# A nanobody against Gar1

A tyrosine on a strand of the H/ACA RNA-protein complex protein Gar1, from Nitrososphaerota, offered a nanobody both a surface for packing and a hydrogen-bond partner. The structures and binding effects described here, however plausible, were computed and not measured.

Target sequence, possibly a single domain: MSKLKRGPVFLGILLHNVGNEAVLKGKAVPRLGVKAYDEELNDVGYVTNIFGPVNSHFVAIKLTTDKKYPQGSKFYIME

Starting nanobody: QVQLQESGGGLVQAGGSLRLSCAASAAIFRFNAMGWYRQAPGKERAAAAAASRGGNTLAADSVKGRFTISRDNAKNTVYLQMNSLKPEDTAVYYCAALRLTERPTYYWGQGTQVTVSS

The predicted pose of the binder on its target:
């Protein structure tokens, strides 16, 4: 419900983009559909997939912004 | 923390307005997101509003439309304009600086009391 409750949790770092999707090396394990935010707290889209090995997972974000992010960019979710 | 200093708290009647200020050191202000958190009696500290380094803002649903956060980069100061105050807004309000790294961390002010009477 609230976009800002307890604060940002580090979701992962950008590995590469494919069209309107960002693929991250994951740190947190989010719920599907939660909003994702960049380092400037812009709403950049939402989580669409979590995949890969259990100890080294990846997170896909569907981007809803035109902003381009370089490899290594950090993304966050709100608890 | 000596690096963040809140002011502007006090007693106000419901429906009233109050403006909180938080002065920060240049290094803290320039390199961090800034925010306001509040802790009501018997509750956990929760975010009320935040502003990114670039000026993008977020607000908790409970205060959206009533509270506005703003940054004055020339004065290294962040403000919280609180309008249409309700008794449930009564809390200690903390200024916070937020390091958005792989391990987000917080720098906290000492807090300022806001009391909204009915």
């Amino acid at each position: 419900m609230s976009k800002l409750k307890r604060g940002p949790v580090f979701l992962g770092i950008l590995l590469h983009n494919v069209g309107n999707e960002a693929v991250l090396k994951g740190k947190a394990v989010p719920r599907l559909g939660v909003k994702a935010y960049d380092e400037e707290l812009n709403d950049v889209g939402y989580v669409t997939n979590i995949f890969g090995p259990v100890n080294s997972h990846f997170v896909a974000i569907k981007l809803t912004t035109d902003k381009k992010y370089p490899q290594g960019s950090k993304f966050y979710i709100m608890e | 923390q000596v690096q963040l200093q809140e002011s502007g708290g006090g007693l106000v009647q419901a429906g009233g307005s109050l403006r909180l200020s938080c002065a920060a050191s240049a290094a803290i202000f320039r390199f961090n997101a800034m925010g306001w958190y509040r802790q009501a009696p018997g509750k956990e500290r929760a975010a009320a509003a935040a502003a990114s380094r670039g000026g993008n803002t977020l607000a908790a649903d409970s205060v959206k439309g009533r509270f506005t956060i703003s940054r004055d980069n020339a004065k290294n100061t962040v403000y919280l304009q609180m309008n249409s105050l309700k008794p449930e807004d009564t809390a200690v309000y903390y200024c916070a600086a937020l390091r958005l790294t792989e391990r987000p961390t917080y720098y906290w002010g000492q807090g300022t009391q806001v009391t909204v009477s009915s």

That tyrosine, Tyr76, met the binder's CDR3 loop, which also touched target Pro8, Phe10 and Lys74. CDR2 lay against target Glu40 and Leu41. Each variant was made from the best design so far, called the template.

## L100I, T101I and Y106F

With L100I, T101I and Y106F, predicted affinity fell sharply. Binder Leu100 had nestled among target Pro8, Glu39, Leu41 and Tyr76, while binder Tyr106 hydrogen-bonded to the target's Arg6 backbone. Isoleucine branches closer to the backbone than leucine, and phenylalanine lacks tyrosine's hydroxyl, but the variant could not be placed reliably enough to judge either effect.

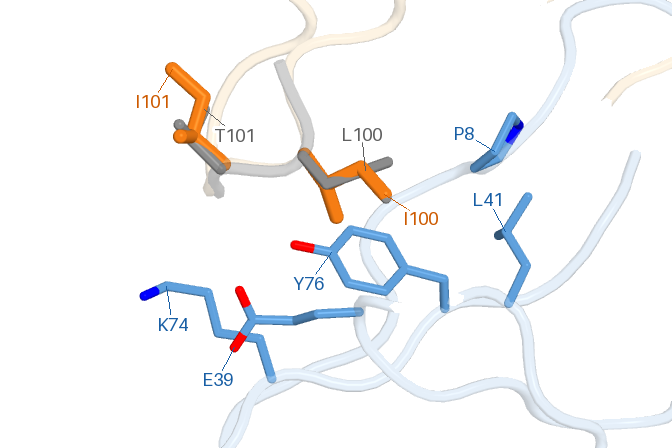
L100I and T101I are shown with old side chains in gray, new ones in orange, and target Pro8, Leu41 and Tyr76 in blue. Each close-up shows one of several predicted models, with close polar atoms joined by dashes; the description keeps to bonds found in a majority of the models.

## S52D, L100V and T101Y

Given S52D, L100V and T101Y, the model expected greatly diminished binding. No dependable pose emerged. Binder Ser52 had hydrogen-bonded to target Glu40, so aspartate may have introduced repulsion, although the CDR3 swaps could equally have been responsible.

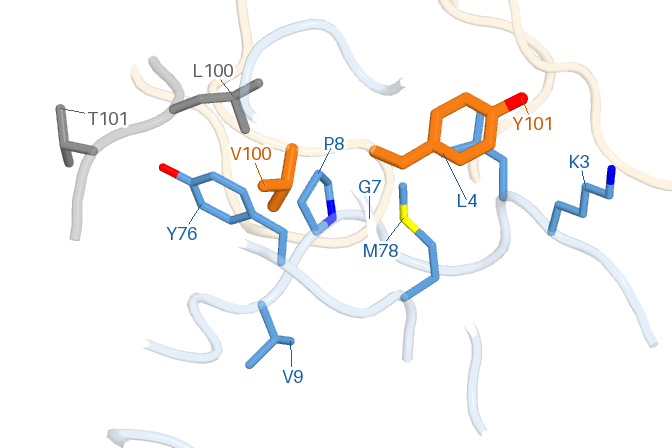
L100V and T101Y are overlaid on the earlier design's pose, near target Pro8, Tyr76 and Met78.

## T101G

T101G yielded a binder predicted to grip more firmly, and it became the template. The backbone hydrogen bond from position 101 to target Tyr76 survived removal of the side chain. Binder Asn32 gained a bond to the target's Glu39 backbone, while some contacts with target Glu40 and Leu41 lapsed. Glycine may have let the loop settle against Tyr76 with less strain.

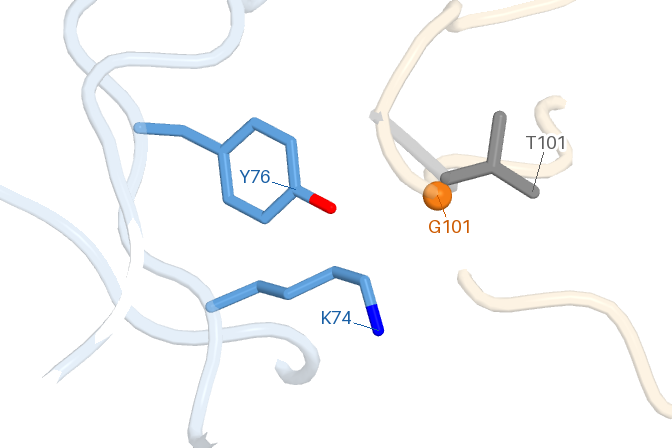
T101G is shown beside target Lys74 and Tyr76.

## S52N, G101D and Y106H

In simulations, the variant with S52N, G101D and Y106H was predicted to bind far less favorably than the template. Binder Asn52 added a hydrogen bond to target Asn42, and Asp101 kept the backbone bond to target Tyr76. Binder His106, however, lost the bond to target Arg6 and only grazed Pro8. That loss, or the loss of glycine's flexibility, may have outweighed the gain.

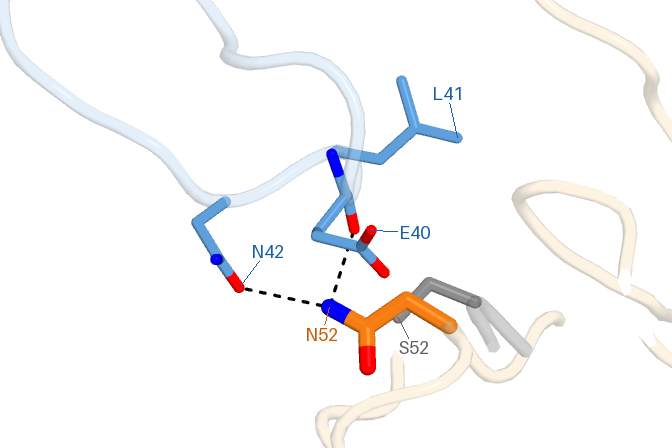
S52N is shown with target Glu40, Leu41 and Asn42.

## A50W

Predicted binding after A50W was weaker. Binder Ala50 had made no lasting contact, and tryptophan merely brushed target Leu4, while binder Asn56 exchanged its bond to target Leu41 for bonds to Glu40 and Asn42. In this setting, the large ring apparently found too little packing to repay its bulk.

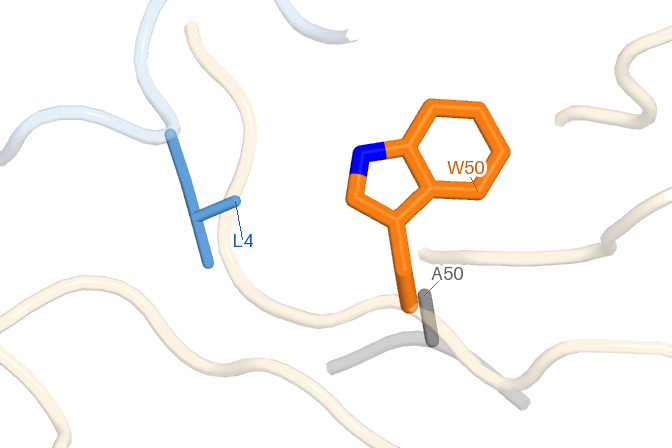
A50W is shown near target Leu4.

## G101Q, E102D and P104Y

With G101Q, E102D and P104Y, computed affinity dropped steeply. Binder Glu102 had rested against target Phe10 and Lys74, which the shorter aspartate might reach less well, and the other swaps removed a glycine and a proline, both strong influences on loop shape. An uncertain pose left these explanations open.

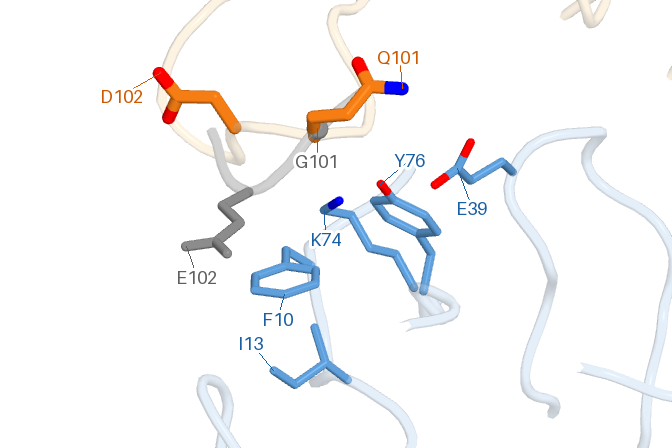
G101Q and E102D are shown with target Phe10, Lys74 and Tyr76.

## A50W, L100F and Y106V

Given A50W, L100F and Y106V, the model expected improved binding, and all three swaps entered the template. The pose shifted. Binder Phe100 kept leucine's contacts with target Pro8, Glu39 and Tyr76 and added Leu41 and Met78, a largely nonpolar patch suited to an aromatic ring. Binder Trp50 now lay against target Met78 and Glu79.

Binder Val106 gave up the hydrogen bond to target Arg6, but the binder's framework Tyr37 leaned on that arginine and bonded to the backbones of target Gly7 and Glu79. The salt bridge from binder Arg53 to target Glu40 was among the losses. Since A50W alone had been unfavorable, its value probably depended on its companions.

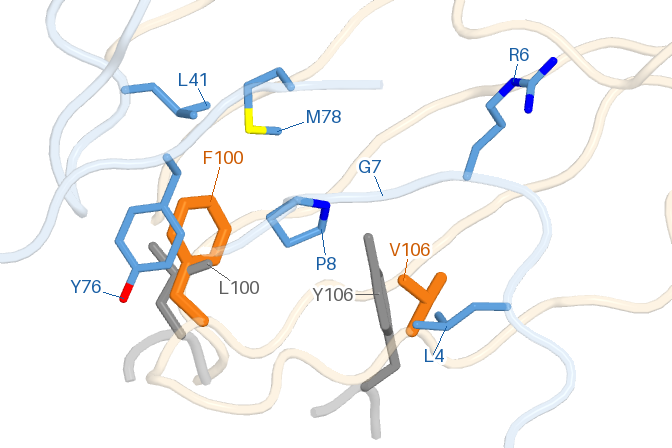
L100F and Y106V are shown with target Arg6, Pro8, Leu41, Tyr76 and Met78.

## L98H, F100Y and E102P

The variant with L98H, F100Y and E102P was computed to bind much less favorably than the template. Its position on the target was unresolved. Binder Leu98 and Phe100 had both covered target Pro8, so more polar replacements may have been costly to bury. Proline could also have distorted the loop.

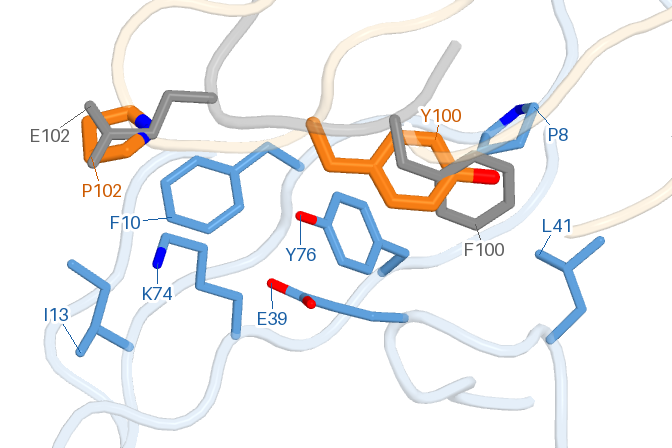
F100Y and E102P are shown with target Pro8, Phe10, Lys74 and Tyr76.

## N56Y

Modelled binding after N56Y was far weaker. Binder Asn56 had hydrogen-bonded to target Asn42 and the Glu40 backbone, whereas tyrosine simply rested on target Leu41. Binder Tyr37 also lost its bonds to target Gly7 and Glu79. Gains elsewhere, including a restored salt bridge, did not compensate, suggesting that a small amide suited this polar loop better than a ring.

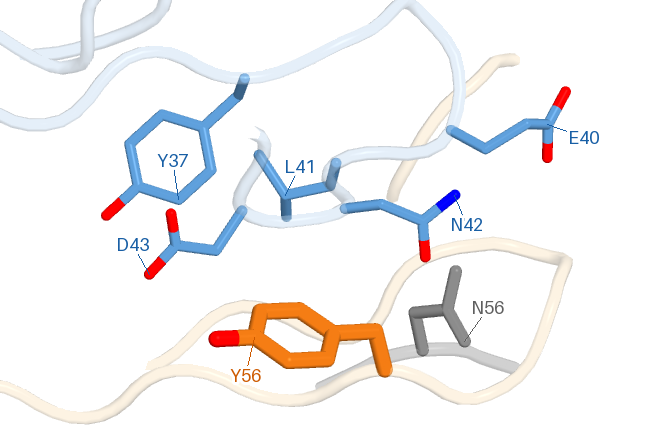
N56Y is shown with target Glu40, Leu41 and Asn42.

## L58D, F100L and E102R

With L58D, F100L and E102R, predicted affinity fell a long way. Binder Leu58 had lain against target Tyr37 and Leu41. Aspartate hydrogen-bonded to that tyrosine and formed a salt bridge with target Lys35, but also approached the like-charged Asp43. Binder Leu100 no longer reached target Met78, while Arg102 kept glutamate's packing partners. Repulsion and reduced nonpolar contact were both plausible costs.

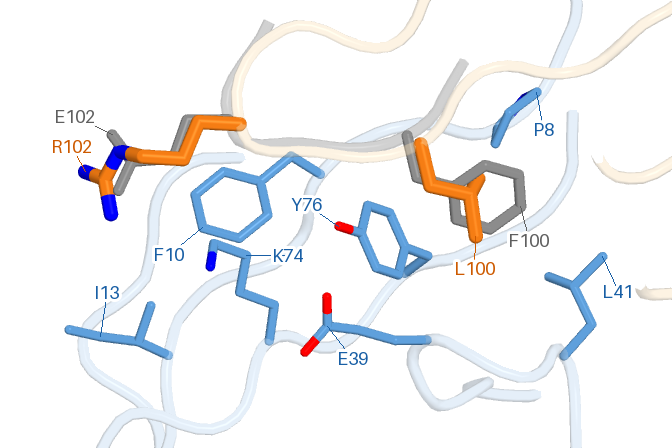
F100L and E102R are shown with target Pro8, Phe10, Lys74 and Tyr76.

## G101F, E102R and V106K

Given G101F, E102R and V106K, binding was expected to be severely diminished. Binder Phe101 lost the backbone bond to target Tyr76, and binder Arg102 only skimmed target Phe10 and Lys74. In the altered pose, binder Lys106 bonded to the target's Arg6 backbone, but Trp50 left target Met78. CDR3 seemed to have loosened from the target's strands.

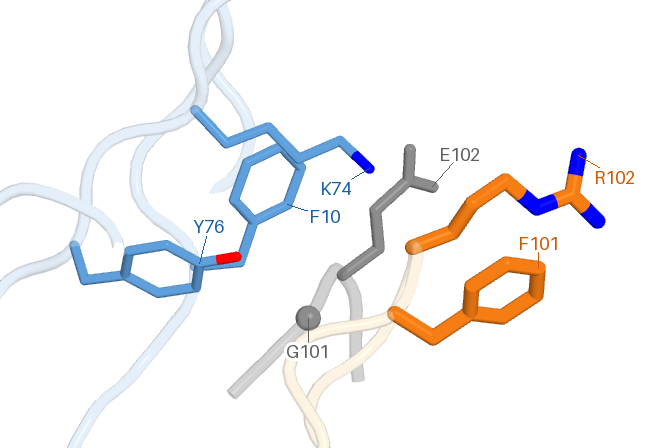
E102R and G101F are shown with target Phe10, Lys74 and Tyr76.

## R30S

R30S yielded a binder predicted to hold the target about as firmly as the template did. Neither arginine nor serine made sustained contact from this CDR1 position, consistent with the neutral result. The swap was not retained.

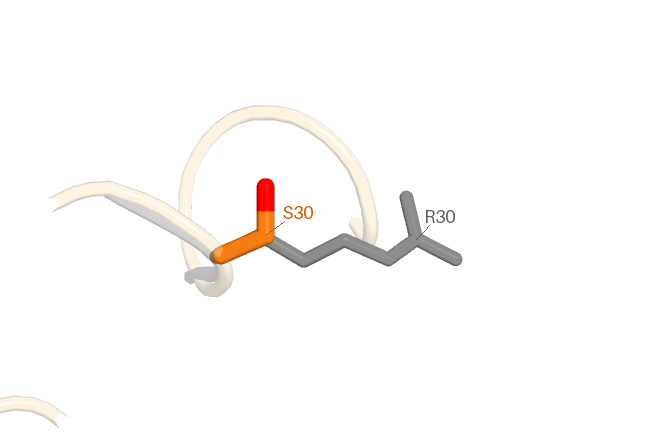
R30S is shown with no target residue near enough to draw.

## F31L, G54S and T105K

In simulations, the variant with F31L, G54S and T105K was predicted to bind more favorably, and it replaced the template. Where binder Gly54 had scarcely met target Glu40, serine hydrogen-bonded to it through both backbone and side chain, and binder Ser52 regained a bond to it. Small hydroxyl donors are natural partners for a carboxylate.

Binder Lys105 reached target Ser2, which threonine had not, while position 31 stayed out of contact. Packing was lost between binder Phe100 and target Leu41, and between binder Trp108 and target Arg6. The new hydrogen bonds offered a reasonable explanation, but none of these swaps was tested alone.

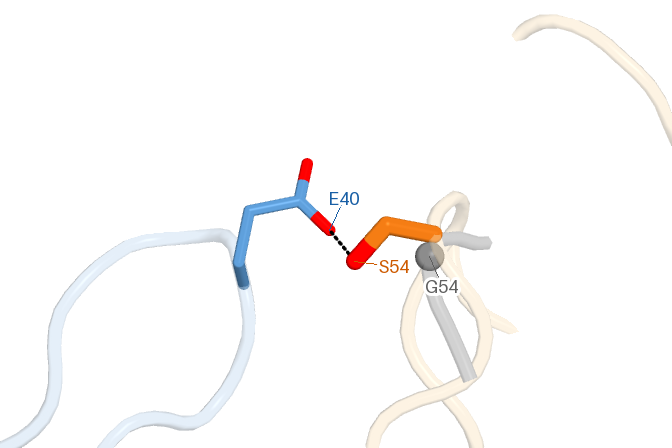
G54S is shown beside target Glu40.

## R99K, G101S and E102G

Computed binding after R99K, G101S and E102G was much weaker. No trustworthy arrangement of the complex was found. Binder Arg99 had only brushed target Pro8, so the likelier costs were reduced flexibility at position 101 and removal of the Glu102 side chain from target Phe10 and Lys74.

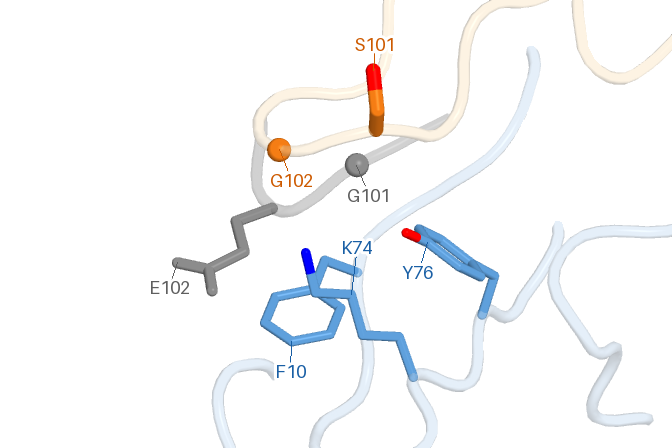
E102G and G101S are shown with target Phe10, Lys74 and Tyr76.

## S54D, G101V and E102N

With S54D, G101V and E102N, predicted affinity plunged. Aspartate replaced a hydrogen-bond donor to target Glu40 with a like charge, and valine may have constrained the backbone beside target Tyr76. The pose was too uncertain to confirm either idea or to show what asparagine did.

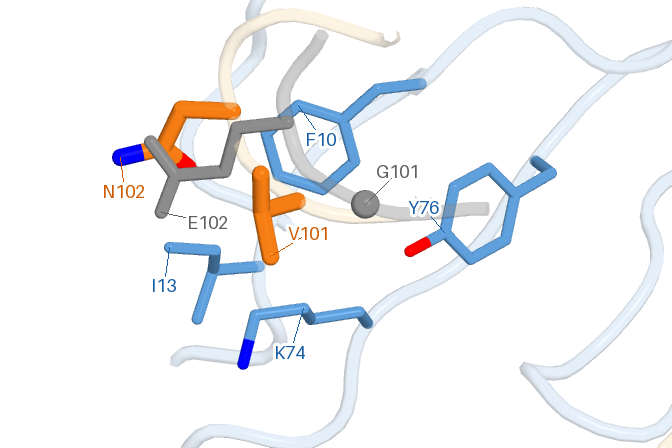
E102N and G101V are shown with target Phe10, Ile13, Lys74 and Tyr76.

## S54N, F100L and K105S

Given S54N, F100L and K105S, the model expected much poorer binding. Binder Asn54 still bonded to target Glu40, but no longer through its backbone. Binder Leu100 lost target Met78, and binder Ser105 lost target Ser2. The nanobody shifted, parting its Tyr37 from target Glu79. Both variants containing F100L thus lost the same Met78 contact, although neither isolated the swap.

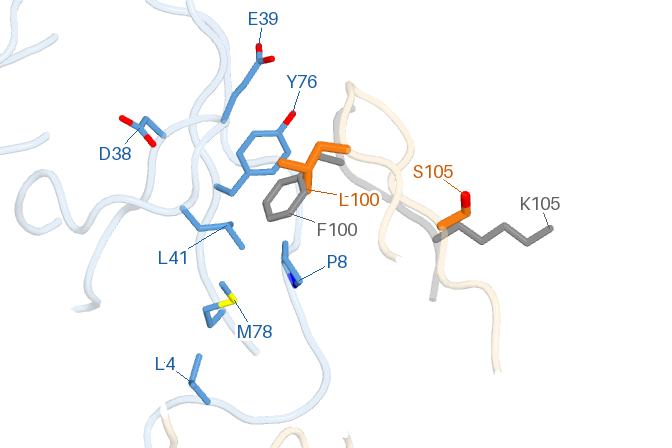
F100L and K105S are shown with target Leu4, Pro8, Tyr76 and Met78.

## L58G

L58G yielded a binder predicted to grip far less firmly than the template. Binder Leu58 had pressed against target Tyr37, and glycine left nothing to take its place. The binder's own Tyr37 also lost its hold on target Gly7 and Glu79, suggesting that the leucine helped to steady the wider interface.

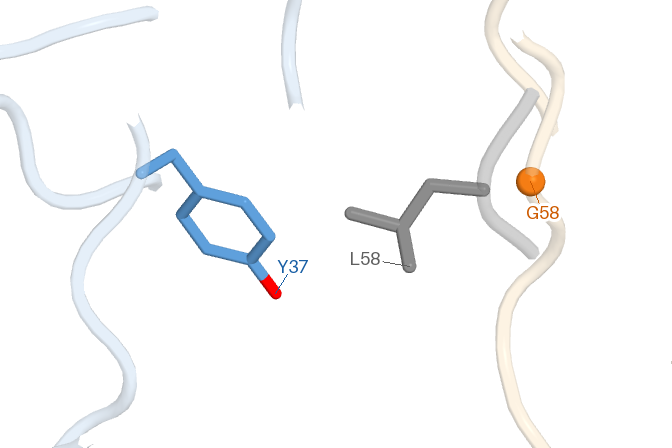
L58G is shown beside target Tyr37.

## The resulting design

The best design carried F31L, A50W, G54S, L100F, T101G, T105K and Y106V. It was predicted to bind far better than the starting nanobody, through a confidently modelled interface.

Final sequence: QVQLQESGGGLVQAGGSLRLSCAASAAIFRLNAMGWYRQAPGKERAAAAWASRSGNTLAADSVKGRFTISRDNAKNTVYLQMNSLKPEDTAVYYCAALRFGERPKVYWGQGTQVTVSS

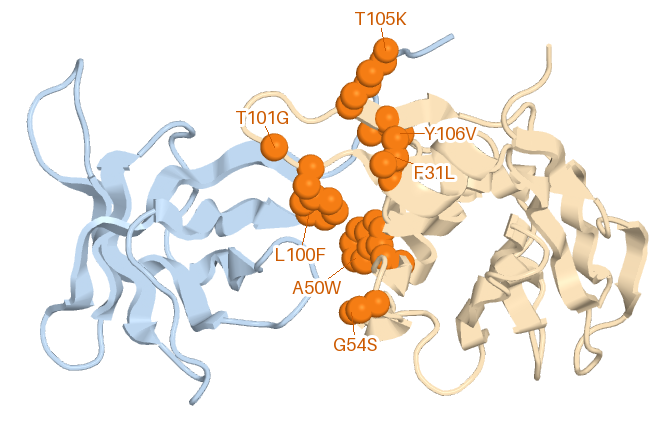
The final complex is shown with the target pale blue, the binder pale orange, and side chains that differ from the start as orange spheres.

## What Gar1 asked of a binder

In CDR3, the predictions favored phenylalanine at binder position 100, spanning target Pro8, Glu39, Tyr76 and Met78, and glycine at 101, bonded through its backbone to target Tyr76. Binder Leu98 and Glu102 extended the packing over target Pro8, Phe10 and Lys74. Of these preferences, only glycine over threonine was isolated by a single swap.

In CDR2, they favored small polar side chains: serines at 52 and 54 facing target Glu40, and asparagine at 56 reaching target Asn42. Leucine at 58 covered target Tyr37. Tryptophan at 50 met target Met78 and Glu79 once Phe100 and Val106 arrived with it. The binder's framework also took part, with Tyr37 bonding to the target backbone and Glu44 pairing with target Arg6.

The predictions argued most directly against tyrosine at binder position 56 and glycine at 58. Combined swaps also counselled against acidic residues at 52, 54 or 58, smaller side chains at 100, and replacing Gly101 or Glu102.